Interviewer: The target is a putative acetyltransferase from Tetrasphaera: MVIRRATSRDLAPLLALRALMFTAMGASTEAVSANAWQANARRWLQVNLGNERVNITIAEVNGSAVACAIGEVVERPPSPGNPDGLVGMLGNVATFPEYRMTGLGQACVDAVMAWFREETAVTSVELFATAEGRRRYAAHGFADHPVAHLRVAIPRGDA

The starting minibinder is: GEGDKSRHFVYVFEKEKDGEFPFIVMWAPVNEEKVSDEEYEKIKEYLKEKAKELEENLDNEDYDLDGAIKELIEEMEEKGVKVYVVR

Folding the sequences together gives this model.
């Protein structure tokens, strides 16, 4: 088992792992299989393999990527609690079902978190978690932010 | 979900191509409580065959790739198998 940064040879399993993540969150097979988001996701992954503000980490077993995590350094307006305006975002955490219960997804998360601490200037890391995932991330020190995240859909006329 | 004691078939069909979108990846979550080992292997082989057919038509401008993918998903759902296609 090897934990490493992704390269272009990992694009197919990375797309698969991202699609799997959405199925685990309840997306329909039709939505997950839609070309428009997949084409954009593929392009995003290709561009960000070399982006120093993005860490795409995979777990490799027998030469194949089977789990992943993505960290991003995102710029926000500076604040008293975050004077440099840099925030870490953790996401895209997924493991193929045959490799669950082996700690591979966790190893990817740990590598990304180490990267945030050791190689970036972020002072906090954020993620969006399901209720089930909240318990898992609490062991890593993640807690609810005192300010709520609110969301509204913006309909687009081309659908 | 992924923890429902169901067997998942993960097939990554990589095509080495510098073009703009040349690979197909398919899954089929298969409920082991309802599917024998023999049925699982048949489903797996069928999906490999279908993935190859889709790949053979990636460059075919007259082929309705999106339609073919939709039909495959519908066909498999009628058989109680959920299929996810990534390209």
């Amino acid at each position: 088992m090897v934990i490493r940064r992704a390269t272009s040879r990992d694009l197919a399993p990375l797309l698969a792992l991202r699609a799997l993540m959405f199925t685990a969150m309840g997306a329909s097979t039709e939505a997950v299989s839609a070309n428009a988001w997949q084409a954009n996701a593929r392009r995003w992954l290709q561009v960000n393999l070399g982006n120093e503000r993005v860490n795409i980490t995979i777990a490799e077993v027998n030469g194949s990527a089977v789990a992943c995590a993505i960290g991003e350094v995102v710029e926000r307006p500076p604040s008293p609690g975050n004077p440099d305006g840099l925030v870490g975002m953790l996401g895209n955490v997924a493991t193929f079902p045959e490799y669950r219960m082996t700690g591979l997804g966790q190893a990817c998360v740990d590598a990304v978190m180490a990267w945030f601490r050791e190689e970036t200037a972020v002072t906090s890391v954020e993620l969006f978690a399901t209720a089930e995932g909240r318990r898992r991330y609490a062991a890593h020190g993640f807690a609810d932010h005192p300010v709520a995240h609110l969301r509204v859909a913006i309909p687009r006329g081309d659908a | 979900g992924e923890g429902d004691k169901s067997r998942h078939f993960v097939y990554v069909f990589e095509k080495e191509k510098d073009g703009e979108f040349p690979f197909i990846v398919m899954w089929a979550p298969v409920n082991e409580e309802k599917v024998s080992d023999e049925e699982y292997e048949k489903i797996k082989e069928y999906l490999k065959e279908k993935a190859k057919e889709l790949e053979e038509n990636l460059d075919n401008e007259d082929y309705d790739l999106d339609g073919a993918i939709k039909e495959l998903i519908e066909e498999m759902e009628e058989k109680g198998v959920k299929v996810y296609v990534v390209r």

Designer: All structures here are computed models, and all binding outcomes are predictions rather than measurements.

Interviewer: If the binder carries Val10 to Met, Ile73 to Thr, Glu77 to Arg and Lys82 to Tyr, does binding get stronger?

Designer: No, it is predicted to weaken. The substitutions span the first strand, second helix and third strand. Neither this variant nor the start docks convincingly, so contacts cannot explain the loss. The start remains the reference.

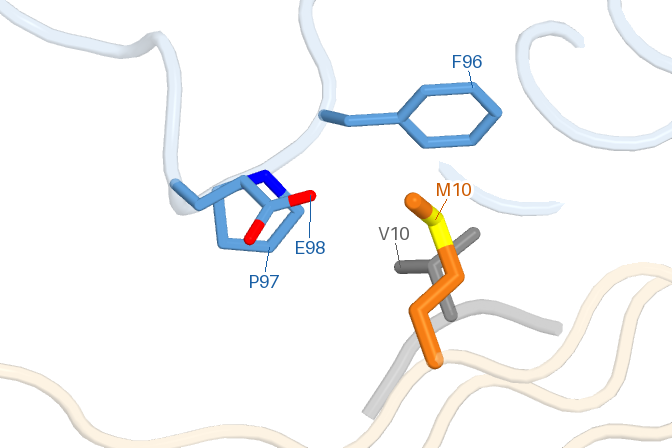
Val10 to Met, with the old side chain gray, the new one orange, and target Phe96, Pro97 and Glu98 blue. Dashes in these pictures mark polar contacts in a single prediction; only those that persist from model to model count as bonds in the text.

Interviewer: Is the variant with Val10 to Tyr and Arg87 to Ser tighter or looser than the reference?

Designer: Looser, in the prediction. The first strand gains an aromatic ring and the tail loses a positive side chain, with no reliable placement on the target.

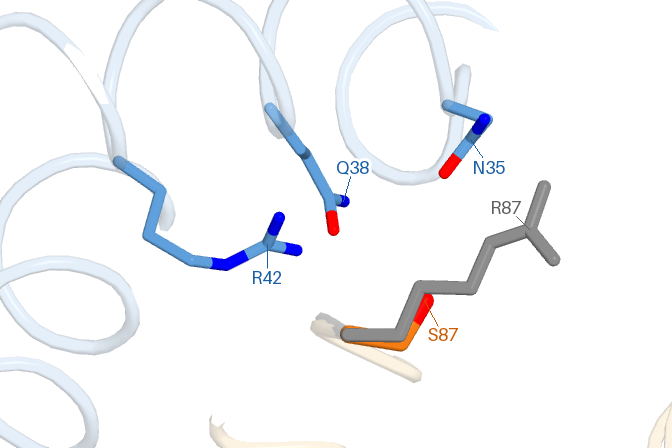
Arg87 to Ser, with target Asn35, Gln38 and Arg42.

Interviewer: Is binding worse with Val25 to Ile and Val85 to Tyr?

Designer: Yes, predicted binding is worse. Side chains grow on the second and third strands, but what they touch is uncertain.

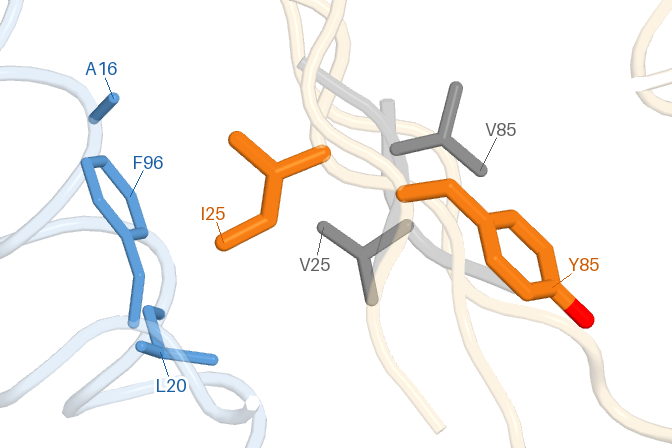
Val85 to Tyr and Val25 to Ile, with the old binder overlaid on the new pose beside target Ala16, Leu20 and Phe96.

Interviewer: Does binding get worse or better with Phe21 to Leu and Ile73 to Val?

Designer: Most likely worse, by the prediction. Both trim hydrophobic side chains, in a loop and the second helix, and the docking stays unresolved.

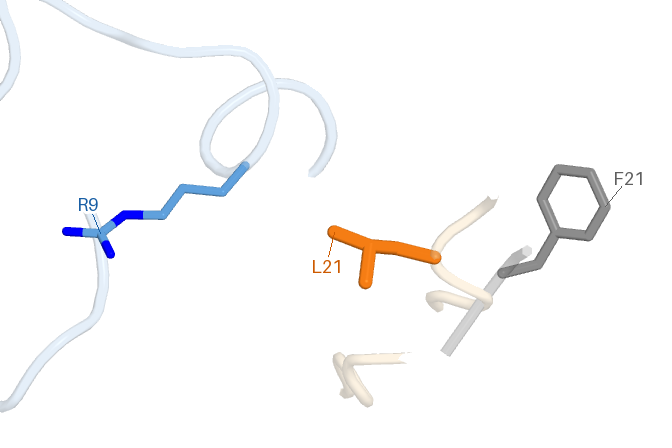
Phe21 to Leu, with the old binder overlaid on the new pose beside target Arg9.

Interviewer: Would a variant with Glu2 to Arg, Glu20 to Asp, Phe21 to Met and Asp66 to Tyr outcompete the reference?

Designer: No, it is expected to lose. Three loop substitutions and one in the second helix make the binder less negative without establishing a clear interface.

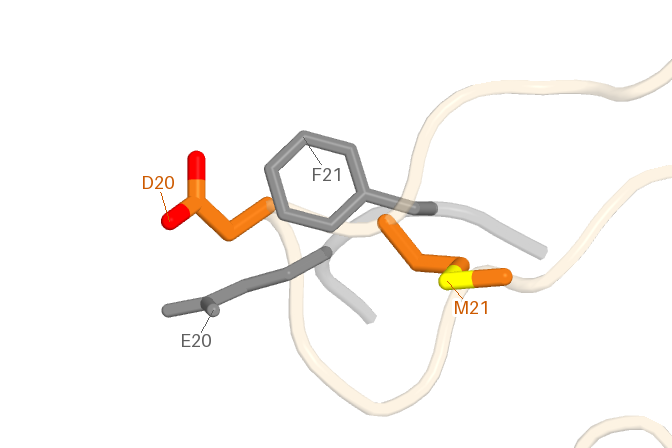
Phe21 to Met and Glu20 to Asp, with the old binder overlaid on the new pose.

Interviewer: Do Val12 to Ala, Asp66 to Glu and Tyr84 to His leave binding unaffected?

Designer: No, modeled binding drops. Two strand side chains shrink while the helix keeps its charge. There are no dependable contacts to interpret.

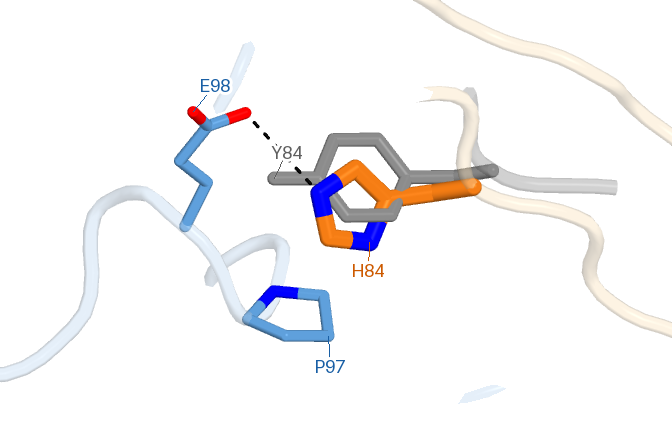
Tyr84 to His, with the old binder overlaid on the new pose beside target Pro97 and Glu98.

Interviewer: Would Phe23 to Met and Val86 to Ala strengthen binding?

Designer: No, it is predicted to weaken instead. Both remove hydrophobic bulk from the strands, which might cost packing, though the pose is too uncertain to tell.

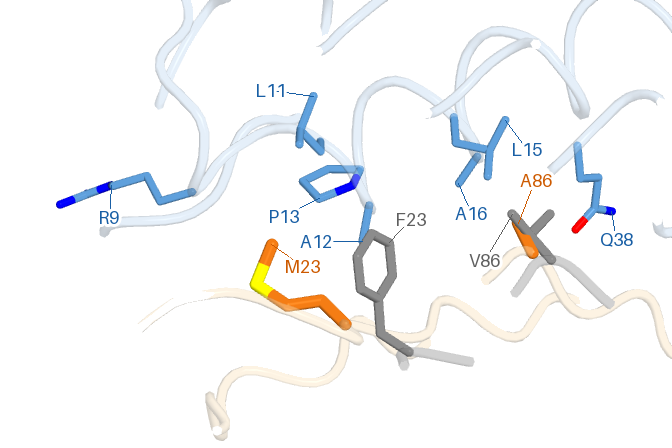
Val86 to Ala and Phe23 to Met, with target Leu11, Ala12, Leu15, Ala16 and Gln38.

Interviewer: With Phe23 to His, Asp66 to Lys, Lys82 to Ser and Tyr84 to Phe, is binding tighter or looser?

Designer: Looser, as modeled. One strand ring becomes more polar, another loses its hydroxyl, a strand lysine goes and a helix charge reverses. No trustworthy pose emerges.

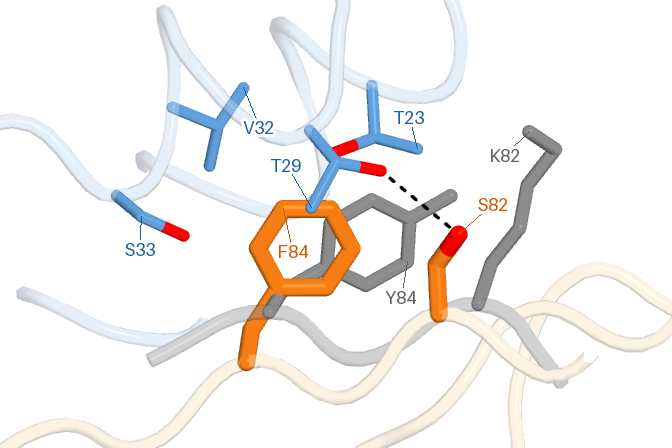
Tyr84 to Phe and Lys82 to Ser, with target Thr23, Thr29, Val32 and Ser33.

Interviewer: Is the variant with Val10 to Arg, Val85 to Gln and Val86 to Leu a worse binder?

Designer: Yes, it is predicted to be worse. Three strand valines give way to longer side chains, again without a settled interface. The start is still the reference.

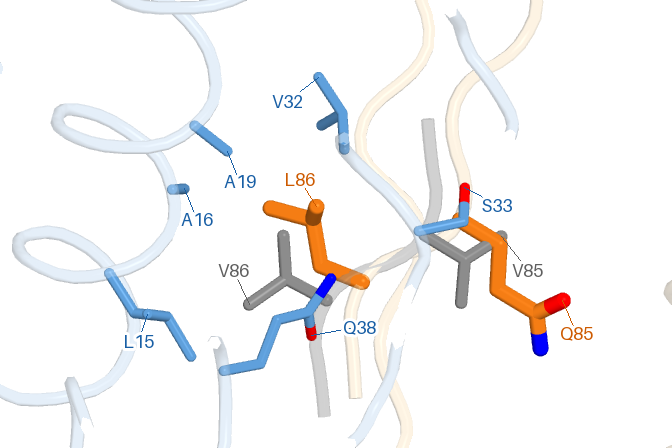
Val86 to Leu and Val85 to Gln, with target Leu15, Ala16, Ser33 and Gln38.

Interviewer: Is binding worse or better with Val10 to Arg, Val12 to Arg, Trp27 to Met and Asp62 to Glu?

Designer: Most likely better, the model suggests, and a defined pose appears. On the binder's first strand, Arg10 lies against target Phe96 and forms a salt bridge with target Glu98. Its long stem suits the ring, and its positive tip suits the acid. Binder Arg12 only grazes target Ser64, while Met27 on the second strand and Glu62 in a loop make no lasting contact.

Arg10 also appears in the previous, losing trial, so any benefit seems to depend on the accompanying substitutions. All four carry forward into the new reference.

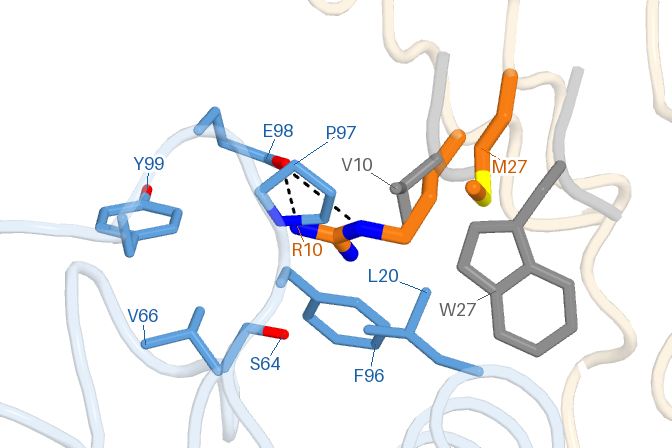
Val10 to Arg and Trp27 to Met, with target Leu20, Ser64, Phe96 and Glu98.

Interviewer: Would adding Gly3 to Tyr, Phe21 to Leu and Pro29 to Glu outcompete that reference?

Designer: Plausibly yes, according to the prediction, and this becomes the reference. None of the new residues, two in loops and Glu29 on the second strand, holds onto the target, and Phe21's faint contact with target Ala12 disappears. However, the pose shifts, bringing binder Phe23 against target Leu11, Leu15 and Arg42. That added packing may explain the gain, but no single substitution can be credited.

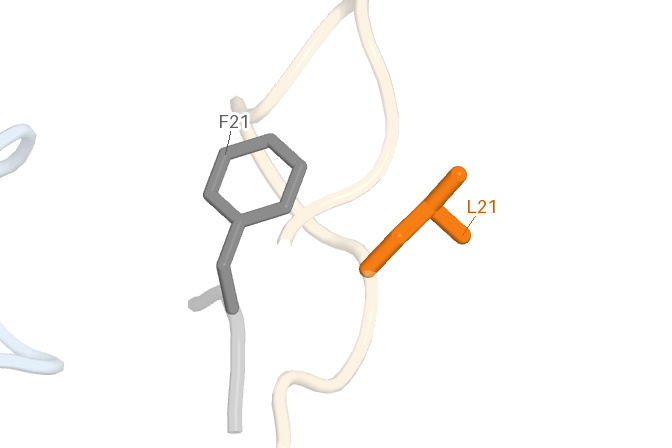
Phe21 to Leu, with the old binder superimposed on the new pose.

Interviewer: Is binding unaffected by Arg10 to Val, Phe23 to Val and Arg87 to Leu?

Designer: No, predicted binding drops sharply. Binder Val10 still touches target Phe96 and Glu98 but cannot form the salt bridge. Binder Val23 keeps target Ala12 but loses Leu11, Leu15 and Arg42, which the larger ring reaches.

At the binder's tail, Leu87 retains the backbone hydrogen bond to target Gln38, but loses hydrogen bonds to target Ser33 and Arg42 and contact with Asn35. New packing by binder Arg12 and Met27 apparently cannot compensate. The reference stays.

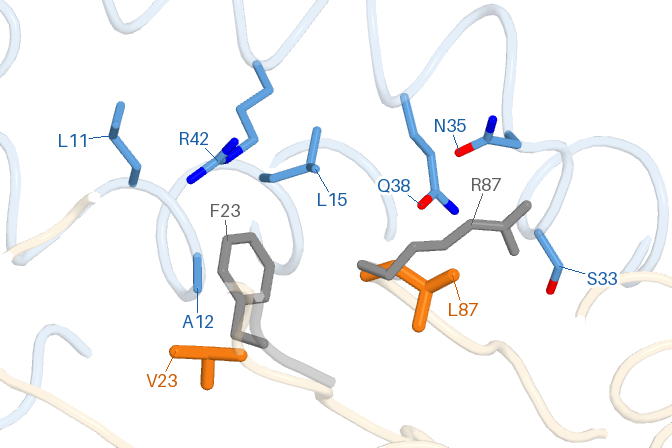
Arg87 to Leu and Phe23 to Val, with target Leu11, Ala12, Leu15, Ser33, Asn35, Gln38 and Arg42.

Interviewer: If the binder carries Lys70 to Arg and Val85 to Lys, does binding strengthen?

Designer: No, it is predicted to weaken greatly. On the second helix, Lys70 forms a salt bridge with target Glu30, which Arg70 loses despite having the same charge. On the third strand, Lys85 keeps valine's backbone hydrogen bonds to target Ser33 and Gln38 and adds bonds to Ser33 and Asn35.

Meanwhile, binder Phe23 leaves target Leu11, and binder Val25 leaves target Ala12 and Ala16. The extra hydrogen bonds seem a poor trade for these losses, and neither substitution is kept.

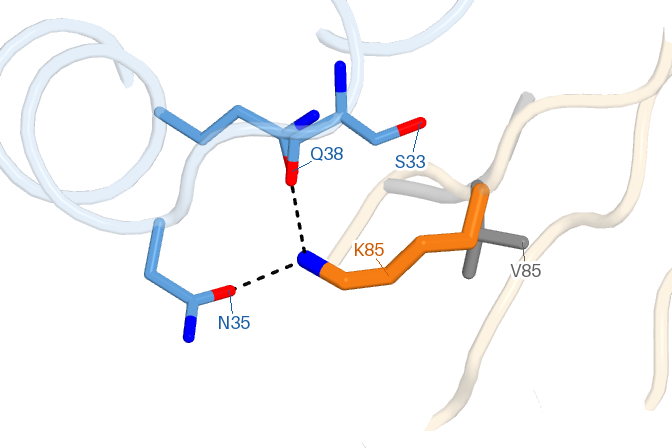
Val85 to Lys, with target Ser33, Asn35 and Gln38.

Interviewer: Is the variant with Ala51 to Gly and Glu74 to Lys tighter or looser?

Designer: Far tighter in the prediction, so it becomes the reference. These positions, on the first and second helices, have no stable target contact before or after. Elsewhere, binder Met27 gains target Leu20, while binder Phe23 and Val86 lose target Arg42 and Gln38, respectively. Reversing the charge at position 74 might favor the helix's approach to target Glu30, but the contacts do not explain so large a gain.

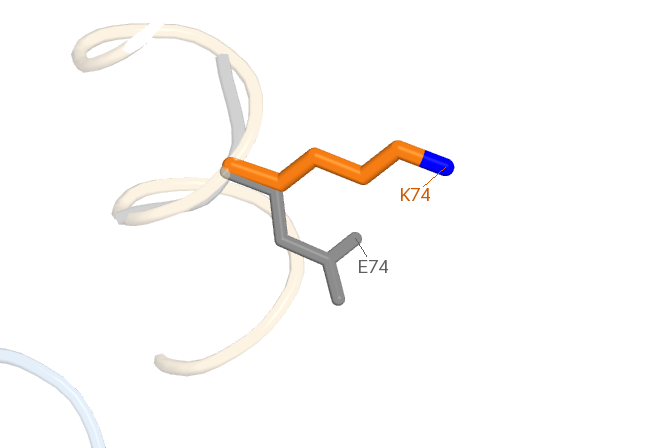
Glu74 to Lys, with no target residue near enough to draw.

Interviewer: Is binding worse with Val25 to Leu and Tyr84 to Leu?

Designer: Yes, modeled binding is worse. On the second strand, Leu25 adds target Ala12 to valine's contact with Ala16. On the third, Leu84 keeps tyrosine's contacts with target Thr23, Thr29 and Val32 and adds Leu20. Despite other gains, binder Met27 loses target Leu20 and binder Phe23 loses target Leu11, so the leucines may disturb their neighbors' fit. The reference stands.

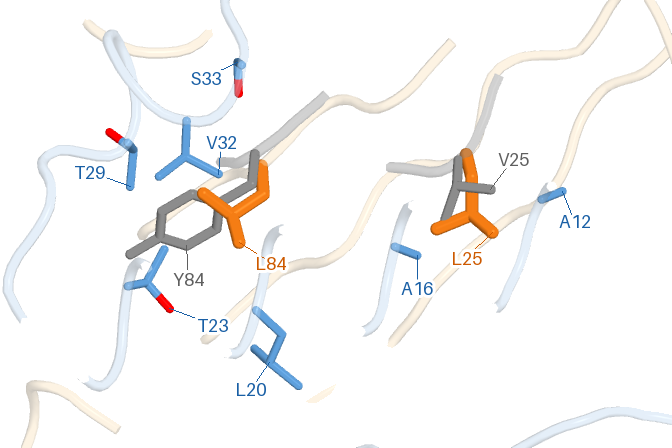
Tyr84 to Leu and Val25 to Leu, with target Ala12, Ala16, Leu20, Thr23, Thr29 and Val32.

Interviewer: Which design is best overall?

Designer: The one combining Gly3 to Tyr, Val10 to Arg, Val12 to Arg, Phe21 to Leu, Trp27 to Met, Pro29 to Glu, Ala51 to Gly, Asp62 to Glu and Glu74 to Lys. It is predicted to bind far better than the start, with a confidently modeled interface.

Its sequence is: GEYDKSRHFRYRFEKEKDGELPFIVMMAEVNEEKVSDEEYEKIKEYLKEKGKELEENLDNEEYDLDGAIKELIKEMEEKGVKVYVVR

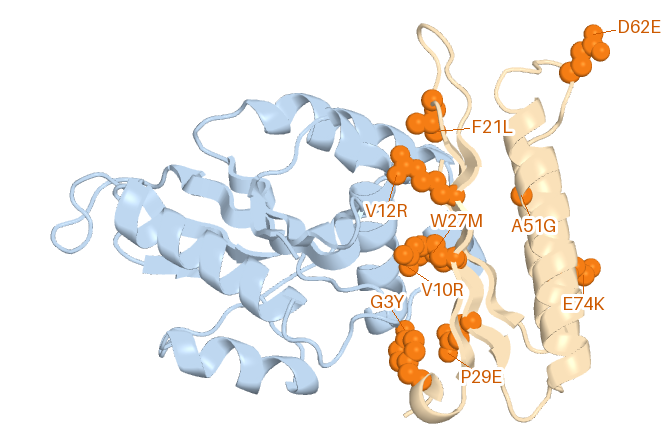
The whole final complex, with the target pale blue, the binder pale orange and side chains that differ from the start as orange spheres.

Interviewer: What does this target want from a binder?

Designer: The predictions favor hydrophobic strand residues laid against the target's helices. That means a large ring at binder position 23 for target Leu11, Ala12 and Leu15, a compact valine at 25 for target Ala16, and a flexible methionine at 27 for target Ala16, Ala19 and Leu20. Binder Tyr84 covers target Thr23, Thr29 and Val32, while binder Val86 meets target Leu15 and Ala16.

Around that patch, they favor binder Arg10 at target Phe96 and Glu98, binder Lys70 beside target Glu30, and binder Arg87 at target Ser33 and Asn35. The backbones of binder Val85 and Arg87 hydrogen-bond to target Gln38.

Because every trial combines substitutions, these preferences are inferences. The predictions argue against shrinking binder Phe23, replacing those charged side chains, or adding contacts at the expense of existing hydrophobic packing.